At the heart of this site is a proline, set in a helix of a DUF6916 domain-containing protein from an Acidobacteriota bacterium. That protein is our target, and our binder is a nanobody of 115 residues. Every structure you will meet is computed, and every change in binding is a model's judgment of the interface, with nothing measured at the bench.

Here is the target: MLDQLTIETFEPLVGTTFWLHTQDETGRRKIQLRLERAAKVMESEAAHLPRNPFSLYFLGPGSIYLEQKIYHLTQEDAFPEGLDIFLVPISKEANGYQYEAVFV

And here is the starting nanobody: EVQLVESGGGLVQTGDSLRLSCAASGSTISNKTLAWFRQAPGKQRELVARVTKYGSTNYADFAKVRFTISRDTAKQTVYLQMSSLRPEDTAVYYCAVYSPRRVYWGQGTQVTVSS

A model of the two together, with the target as the first chain:
Amino acid sequence: MLDQLTIETFEPLVGTTFWLHTQDETGRRKIQLRLERAAKVMESEAAHLPRNPFSLYFLGPGSIYLEQKIYHLTQEDAFPEGLDIFLVPISKEANGYQYEAVFV
Amino acid sequence: EVQLVESGGGLVQTGDSLRLSCAASGSTISNKTLAWFRQAPGKQRELVARVTKYGSTNYADFAKVRFTISRDTAKQTVYLQMSSLRPEDTAVYYCAVYSPRRVYWGQGTQVTVSS
Repeated sequence: MLDQLTIETFEPLVGTTFWLHTQDETGRRKIQLRLERAAKVMESEAAHLPRNPFSLYFLGPGSIYLEQKIYHLTQEDAFPEGLDIFLVPISKEANGYQYEAVFV
Repeated sequence: EVQLVESGGGLVQTGDSLRLSCAASGSTISNKTLAWFRQAPGKQRELVARVTKYGSTNYADFAKVRFTISRDTAKQTVYLQMSSLRPEDTAVYYCAVYSPRRVYWGQGTQVTVSS
């Protein structure tokens, strides 16, 4: 379950590829995202949460904009069956779109 | 259920070489991604090198020229060959094995590089 995952699960996966599985007008698609960073969230209200909150930051291709939504992501080593993750676009860079996933 | 035991650390001088070993038991590592991480005092644990289950490697910038990750699946062992060691390489080095929803870690082995 997502509520049992901690930042320590993802830190060793920084720099690896996650595959986002979606469907568009042409059929099923796999979009490559790179996990760029895992970081702790500031602790203002965090003390009441069942785990310490953290964020994951993904870089996706500049040719595809992913709206704010829950997506199914796989990672071949740690999440071959996948996770459903809420992604929020946070910026456009020269080399692609950046997204944040917050785990609280 | 993988257990990992690192060895080969120690005190060495600038310019020396060391080979770290990580013996795995409990489960095969032949089809798994393996990595070495390190943690210096007061710093976050950082990737040194990773070898995927398909044989591709990824190195941190500081390691690209001087360090080599390899595996010997017959011996259930992953290695980190370190050369041209520098004082900034001083850290506890950890072996890691990636599994579904869990990364297994060894206890770490200390490497100390004196000037």

We number straight along each chain, without an antibody scheme. The proline is the target's Pro12, and around it gather the binder's Phe37, Tyr98, Val103 and Trp105. The binder's CDR loops also reach the neighboring residues up to Thr16, and a target loop running from Glu76 to Pro80. Each candidate is made from the best design so far, the current lead, and compared with it. Mutations are always in the binder.

## Candidate 1: P100L

We begin in CDR3, where Pro100 rests against the target's Pro80. All told, the P100L variant is predicted to bind more strongly, and it becomes the current lead. Leucine keeps the same partner. Its flexible, nonpolar side chain may fit the Pro80 ring better, or the loop may benefit from losing proline's backbone constraint.

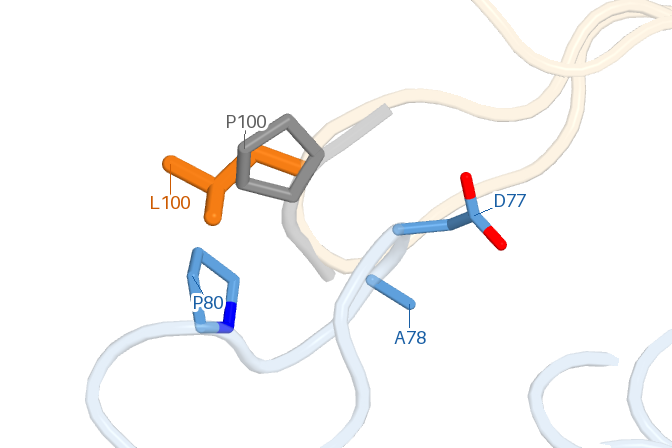
P100L beside the target's Asp77, Ala78 and Pro80, with the old side chain gray, the new one orange and target residues blue. Dashes in these pictures mark polar contacts in a single prediction; the text counts only contacts that most of the models share.

## Candidate 2: Y98F+S99V

Tyr98 hydrogen-bonds to the backbone of the target's Pro12 and lies against Pro12, Leu13 and Asp77, while Ser99 only grazes Asp77 and Ala78. If Y98F+S99V is applied, predicted binding drops sharply. The model can no longer place the binder with confidence. Phenylalanine lacks tyrosine's hydrogen-bonding hydroxyl, a plausible cause, but the branched valine could also disturb the loop.

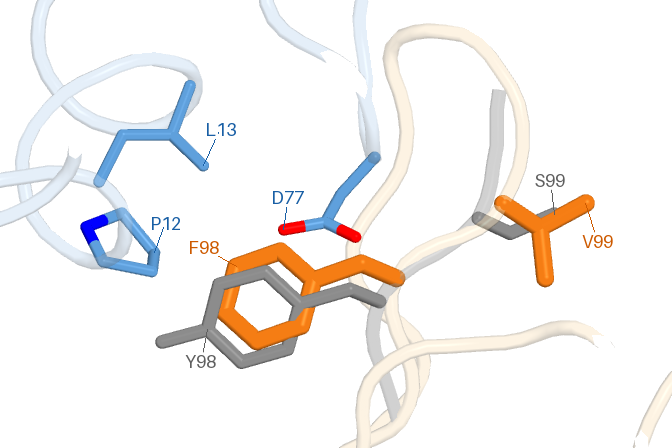
Y98F+S99V with the target's Pro12, Leu13 and Asp77.

## Candidate 3: K53Y+Y54N

Over in CDR2, Lys53 hydrogen-bonds to the backbone of the target's Glu76, which Tyr54 just brushes. On this prediction, K53Y+Y54N would make binding much weaker. No reliable complex emerges. Losing a long, positive side chain beside an acidic loop may be the trouble, though the mutations come together and we cannot divide the blame.

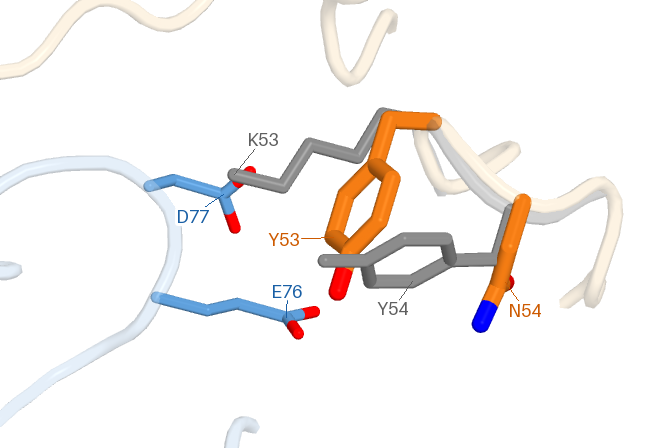
K53Y+Y54N laid onto the earlier design's pose, near the target's Glu76 and Asp77.

## Candidate 4: R101G

Arg101, in CDR3, makes a backbone-to-backbone hydrogen bond with the target's Ala78 and leans on Phe79. The R101G variant loses a great deal of predicted affinity, and its position on the target becomes uncertain. Glycine could in principle make that bond, but it has no side chain to offer Phe79 and probably loosens the loop.

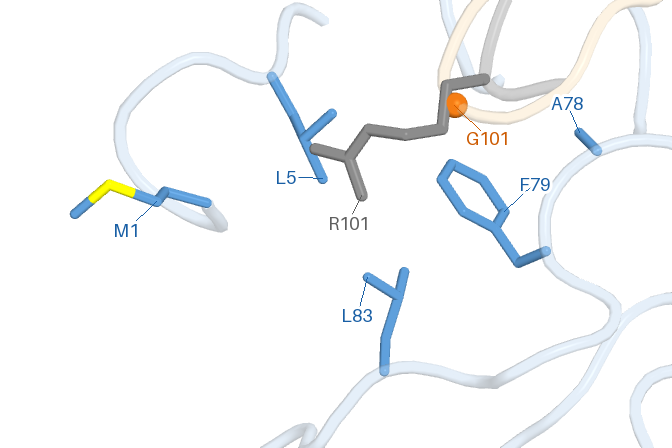
R101G with the target's Met1, Leu5, Ala78, Phe79 and Leu83.

## Candidate 5: S99A+R101Y

Now we change that same arginine, which meets the target's Ala78 and Phe79, along with Ser99, which skims Asp77 and Ala78. Overall, S99A+R101Y is expected to bind more strongly, and both mutations enter the current lead. Ala99 touches as lightly as serine did, and Tyr101 keeps the backbone bond and the Phe79 contact. An aromatic ring may suit Phe79 better than a charged chain, but neither mutation is tested alone.

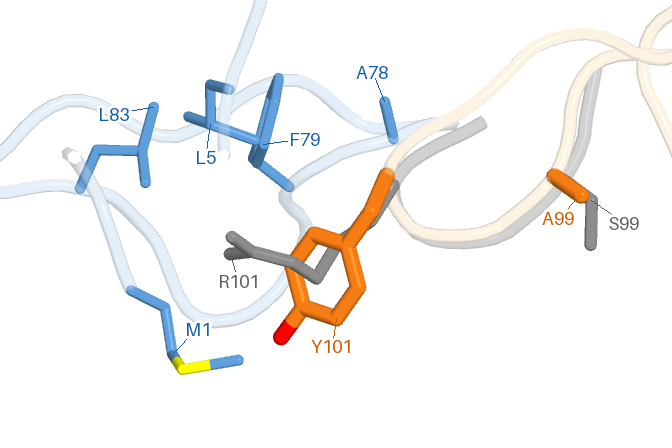
S99A+R101Y with the target's Met1, Leu5, Ala78, Phe79 and Leu83.

## Candidate 6: R50M

Arg50, in CDR2, hydrogen-bonds to the backbone of the target's Pro12 and Val14 and lies along Thr16. With R50M, computed binding falls steeply, and no trustworthy arrangement is found. Methionine has much of arginine's length but cannot donate hydrogen bonds from its side chain, so the polar tip is probably what matters.

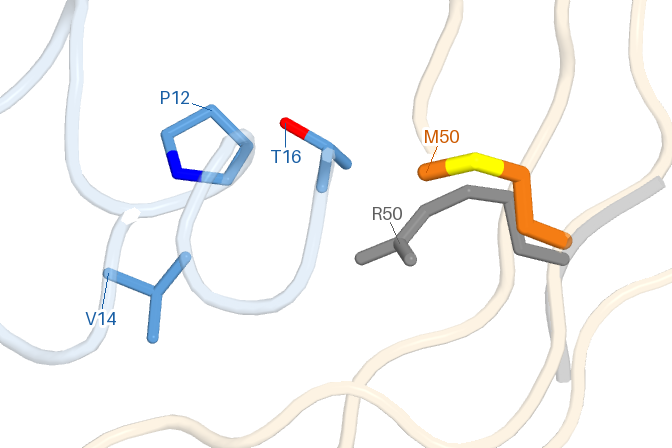
R50M with the target's Pro12, Val14 and Thr16.

## Candidate 7: T33N

In CDR1, Thr33 sits against the target's Asp77 and hydrogen-bonds to it. On this prediction, T33N would weaken binding greatly. The model is unsure where the binder goes. Asparagine can donate hydrogen bonds too, so polarity alone seems insufficient; threonine's shape and shorter reach may be what suits Asp77.

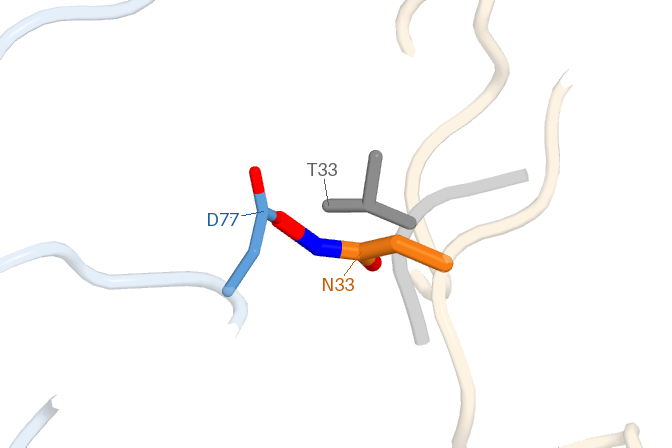
T33N beside the target's Asp77.

## Candidate 8: L100F

We return to Leu100, which covers the target's Pro80. The L100F variant suffers a large loss of predicted affinity and has no dependable binding geometry. Aromatic rings often stack well on proline, but here the broad, rigid ring may be harder to accommodate than leucine.

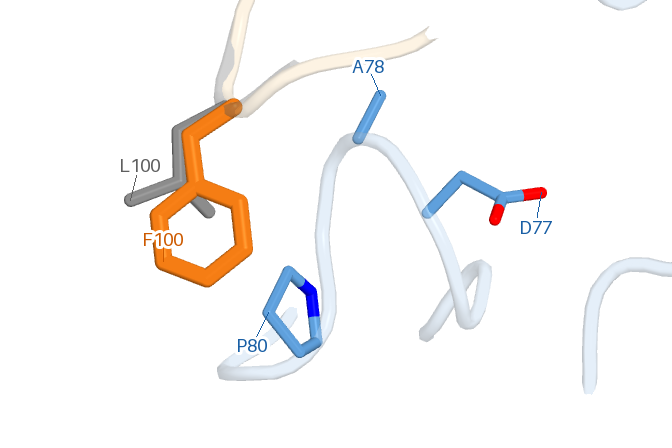
L100F with the target's Asp77, Ala78 and Pro80.

## Candidate 9: V103T

Val103, in CDR3, is part of the cluster around the target's Pro12. All told, the V103T variant binds more strongly in the model, and we carry it forward as the current lead. Threonine has nearly valine's shape and still touches Pro12. No new hydrogen bond to the target appears, so the contacts leave the gain unexplained.

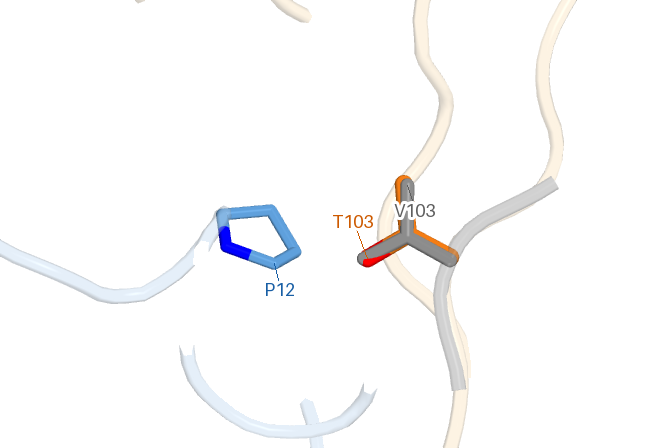
V103T beside the target's Pro12.

## Candidate 10: Y98E+T103D

Both of these positions touch the target's Pro12, and Tyr98 also bonds to its backbone and meets Leu13 and Asp77. If we apply Y98E+T103D, binding is predicted to go far down. The complex is no longer modelled convincingly. We have removed a ring and put negative charges by a nonpolar patch and near Asp77, and either mutation could be costly.

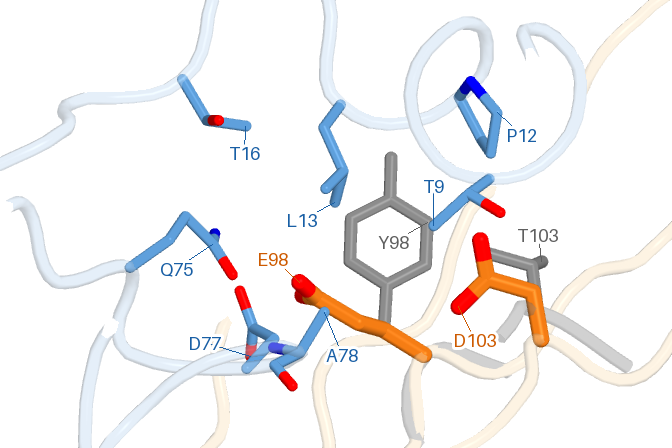
Y98E+T103D laid onto the earlier design's pose, with target residues including Pro12, Leu13 and Asp77.

## Candidate 11: N58D

Asn58, in CDR2, has no lasting contact with the target. On this prediction, N58D would leave binding about the same, so we keep the current lead. The aspartate just grazes the target's Gly15, probably too lightly for its charge to matter.

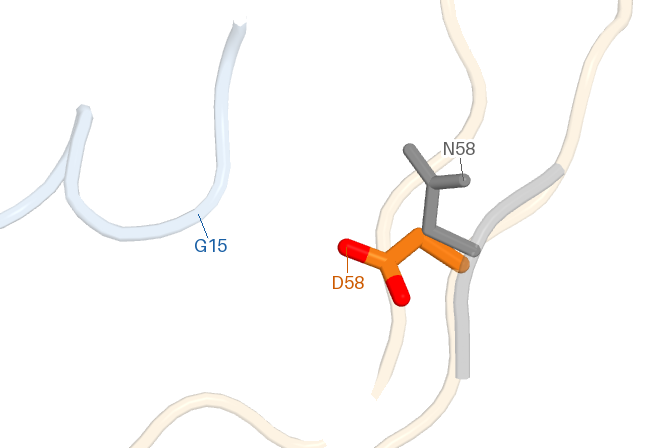
N58D near the target's Gly15.

## Candidate 12: N31T

Asn31, in CDR1, makes no consistent contact with the target either. The N31T variant roughly keeps its predicted affinity and is not adopted. Threonine also stays clear of the target, which likely explains the indifference.

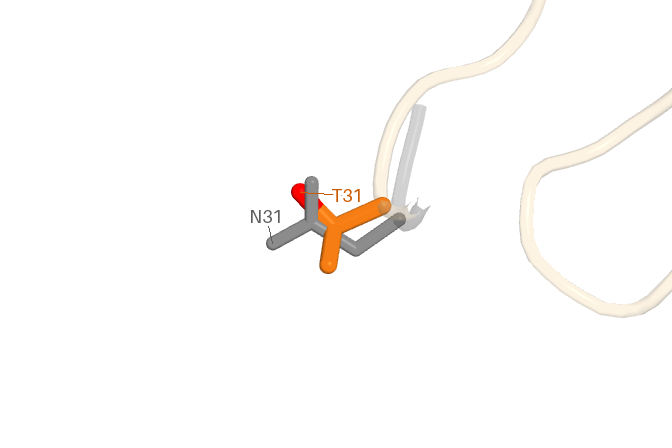
N31T, with no target residue close enough to be drawn.

## Candidate 13: T103L

Back in CDR3, Thr103 rests on the target's Pro12. Taken as a whole, the T103L variant is predicted to bind far more weakly, with no settled placement. Valine and threonine are both compact and branch right next to the backbone. Leucine reaches farther and may crowd the cluster around the proline.

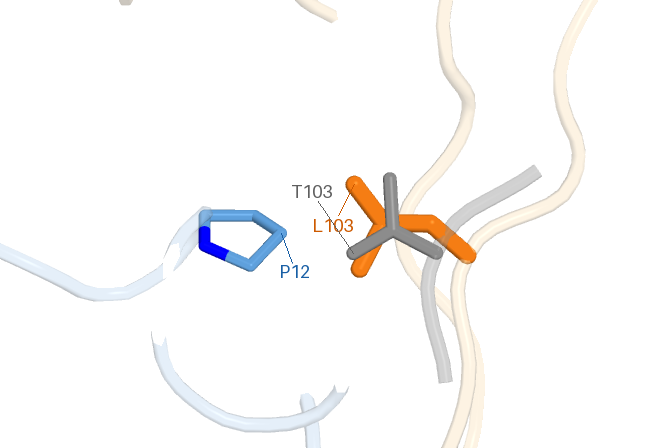
T103L beside the target's Pro12.

## Candidate 14: L100Y

Here we take Leu100 again, with its contact to the target's Pro80. If L100Y is applied, predicted binding goes down, and leucine stays. Tyrosine does still lie against Pro80. Both aromatics trail leucine, which suggests a poorer fit for large rings, though the contacts do not tell us why tyrosine costs less than phenylalanine.

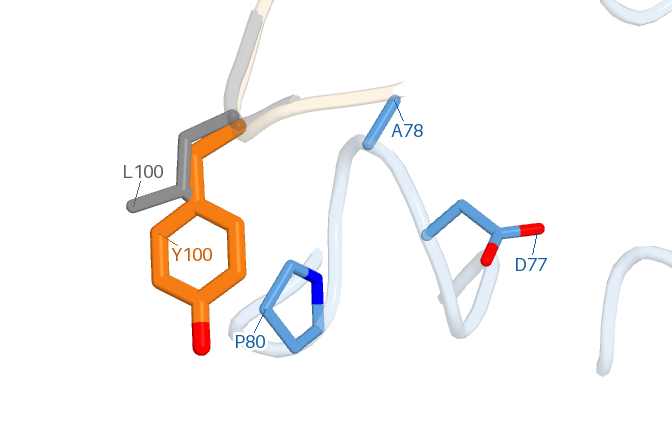
L100Y with the target's Asp77, Ala78 and Pro80.

## Candidate 15: Y98N

This time Tyr98 changes alone, the residue that spans the target's Pro12, Leu13 and Asp77 and bonds to the Pro12 backbone. On this prediction, Y98N would make binding much weaker. The model cannot commit to a docked position. Asparagine is polar, but probably too short to replace the hydroxyl and too small to cover the same surface. With the earlier paired mutations, this suggests that both ring and hydroxyl count.

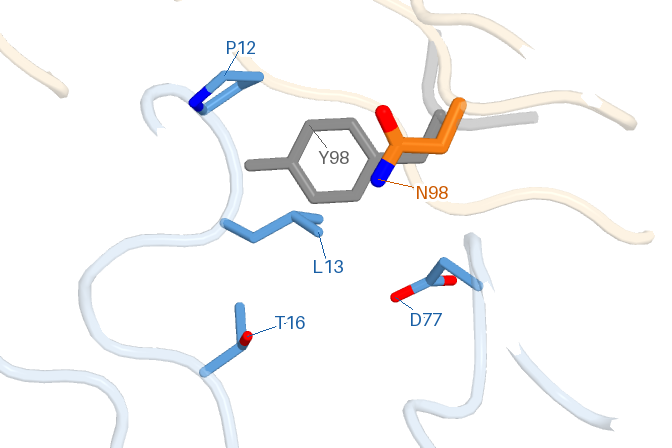
Y98N laid onto the earlier design's pose, with the target's Pro12, Leu13, Thr16 and Asp77.

## Candidate 16: R50G

We revisit Arg50, which touches the target's Thr16 and bonds to the backbone of Pro12 and Val14. The R50G variant loses much of its computed affinity, and its docking is in doubt. Glycine, like methionine, has no side-chain donor, which supports the idea that arginine's hydrogen bonds anchor the binder.

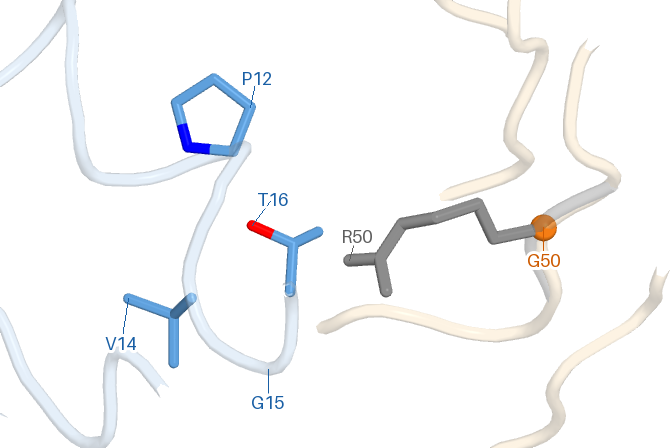
R50G laid onto the earlier design's pose, with the target's Pro12, Val14, Gly15 and Thr16.

## Candidate 17: T33F

Next comes Thr33, the hydrogen-bonding partner of the target's Asp77. All told, T33F is expected to bind far more weakly, and it yields no credible complex. Phenylalanine removes the hydroxyl and adds nonpolar bulk beside a charge. Given the asparagine result, this spot seems to need both small size and a well-placed donor.

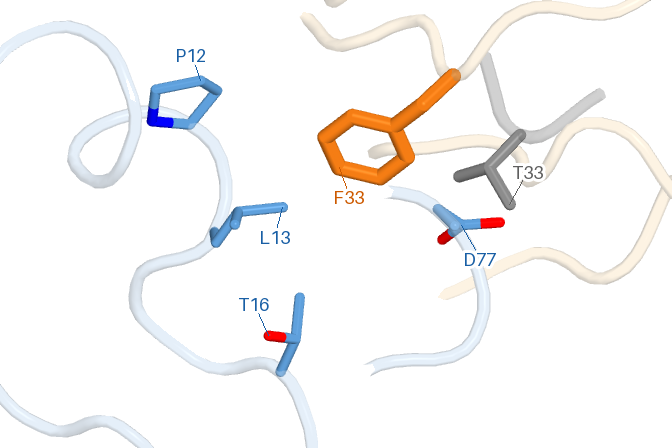
T33F with the target's Pro12, Leu13, Thr16 and Asp77.

## Candidate 18: L100Y+Y101Q

Leu100 meets the target's Pro80, while Tyr101 lies against Phe79 and bonds through its backbone to Ala78. With L100Y+Y101Q, modelled binding goes down a long way. Yet all these contacts persist, and Tyr100 even adds a hydrogen bond to the target's Glu81. L100Y alone costs less, so glutamine likely deepens the loss, perhaps by covering Phe79 less well. An added hydrogen bond need not mean a better design.

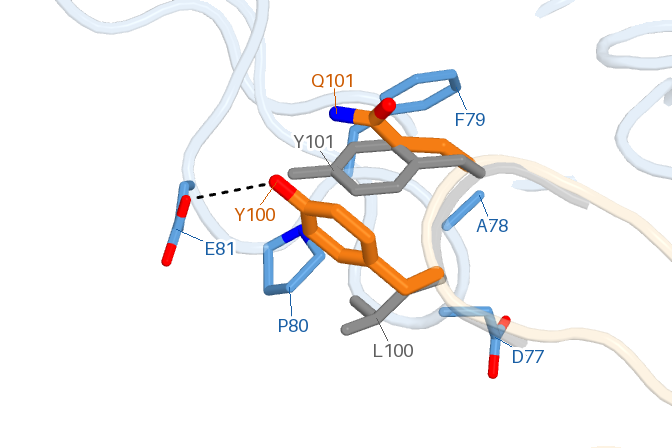
L100Y+Y101Q along the target's Asp77, Ala78, Phe79, Pro80 and Glu81.

## Candidate 19: Y54V

In the current lead, Tyr54 of CDR2 rests against the target's Glu76. On this prediction, Y54V would make no real difference to binding, and the lead stands. Valine has no steady hold on the target, so that contact appears dispensable. This points toward Lys53 as the costlier loss in K53Y+Y54N, without proving it.

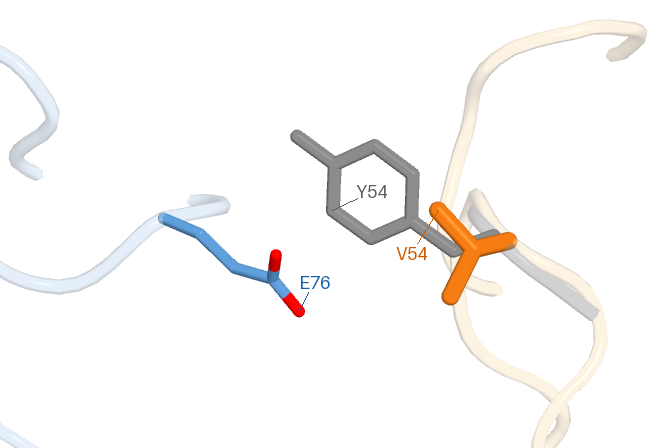
Y54V near the target's Glu76.

## What this target wants

Our best design is candidate 9, which carries S99A+P100L+R101Y+V103T, all in CDR3. Its interface is modelled with confidence, and it is predicted to bind far more strongly than the starting nanobody.

Here is its sequence: EVQLVESGGGLVQTGDSLRLSCAASGSTISNKTLAWFRQAPGKQRELVARVTKYGSTNYADFAKVRFTISRDTAKQTVYLQMSSLRPEDTAVYYCAVYALYRTYWGQGTQVTVSS

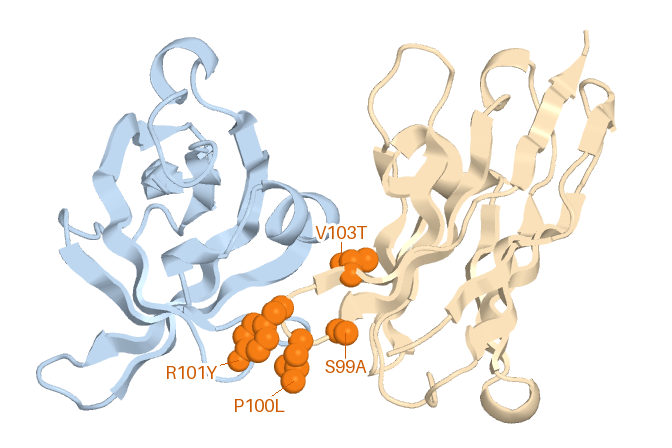
The final complex, with the target pale blue, the binder pale orange and the side chains that differ from the start as orange spheres.

Around the target's Pro12, the predictions favor a close fit backed by hydrogen bonds to the target's backbone. On the binder, that means tyrosine at 98, arginine at 50 and a compact, branched residue at 103, with threonine ahead of valine. The framework's Phe37 and Trp105 complete the cluster, though we never vary them.

Along the target's Glu76 to Pro80 loop, they favor a small hydroxyl-bearing threonine at binder position 33 for Asp77, and probably lysine at 53 for Glu76. The nonpolar end of that loop is best served by leucine at 100 against Pro80 and tyrosine at 101 against Phe79, the latter tested together with alanine at 99. Binder positions 31, 54 and 58 each tolerate the mutation tried, with no gain.

Finally, the predictions warn against stripping the hydrogen-bonding groups from 33, 50 or 98, enlarging 33 or 103, placing aromatic rings at 100, putting glycine or probably glutamine at 101, and bringing a pair of acidic side chains up against Pro12.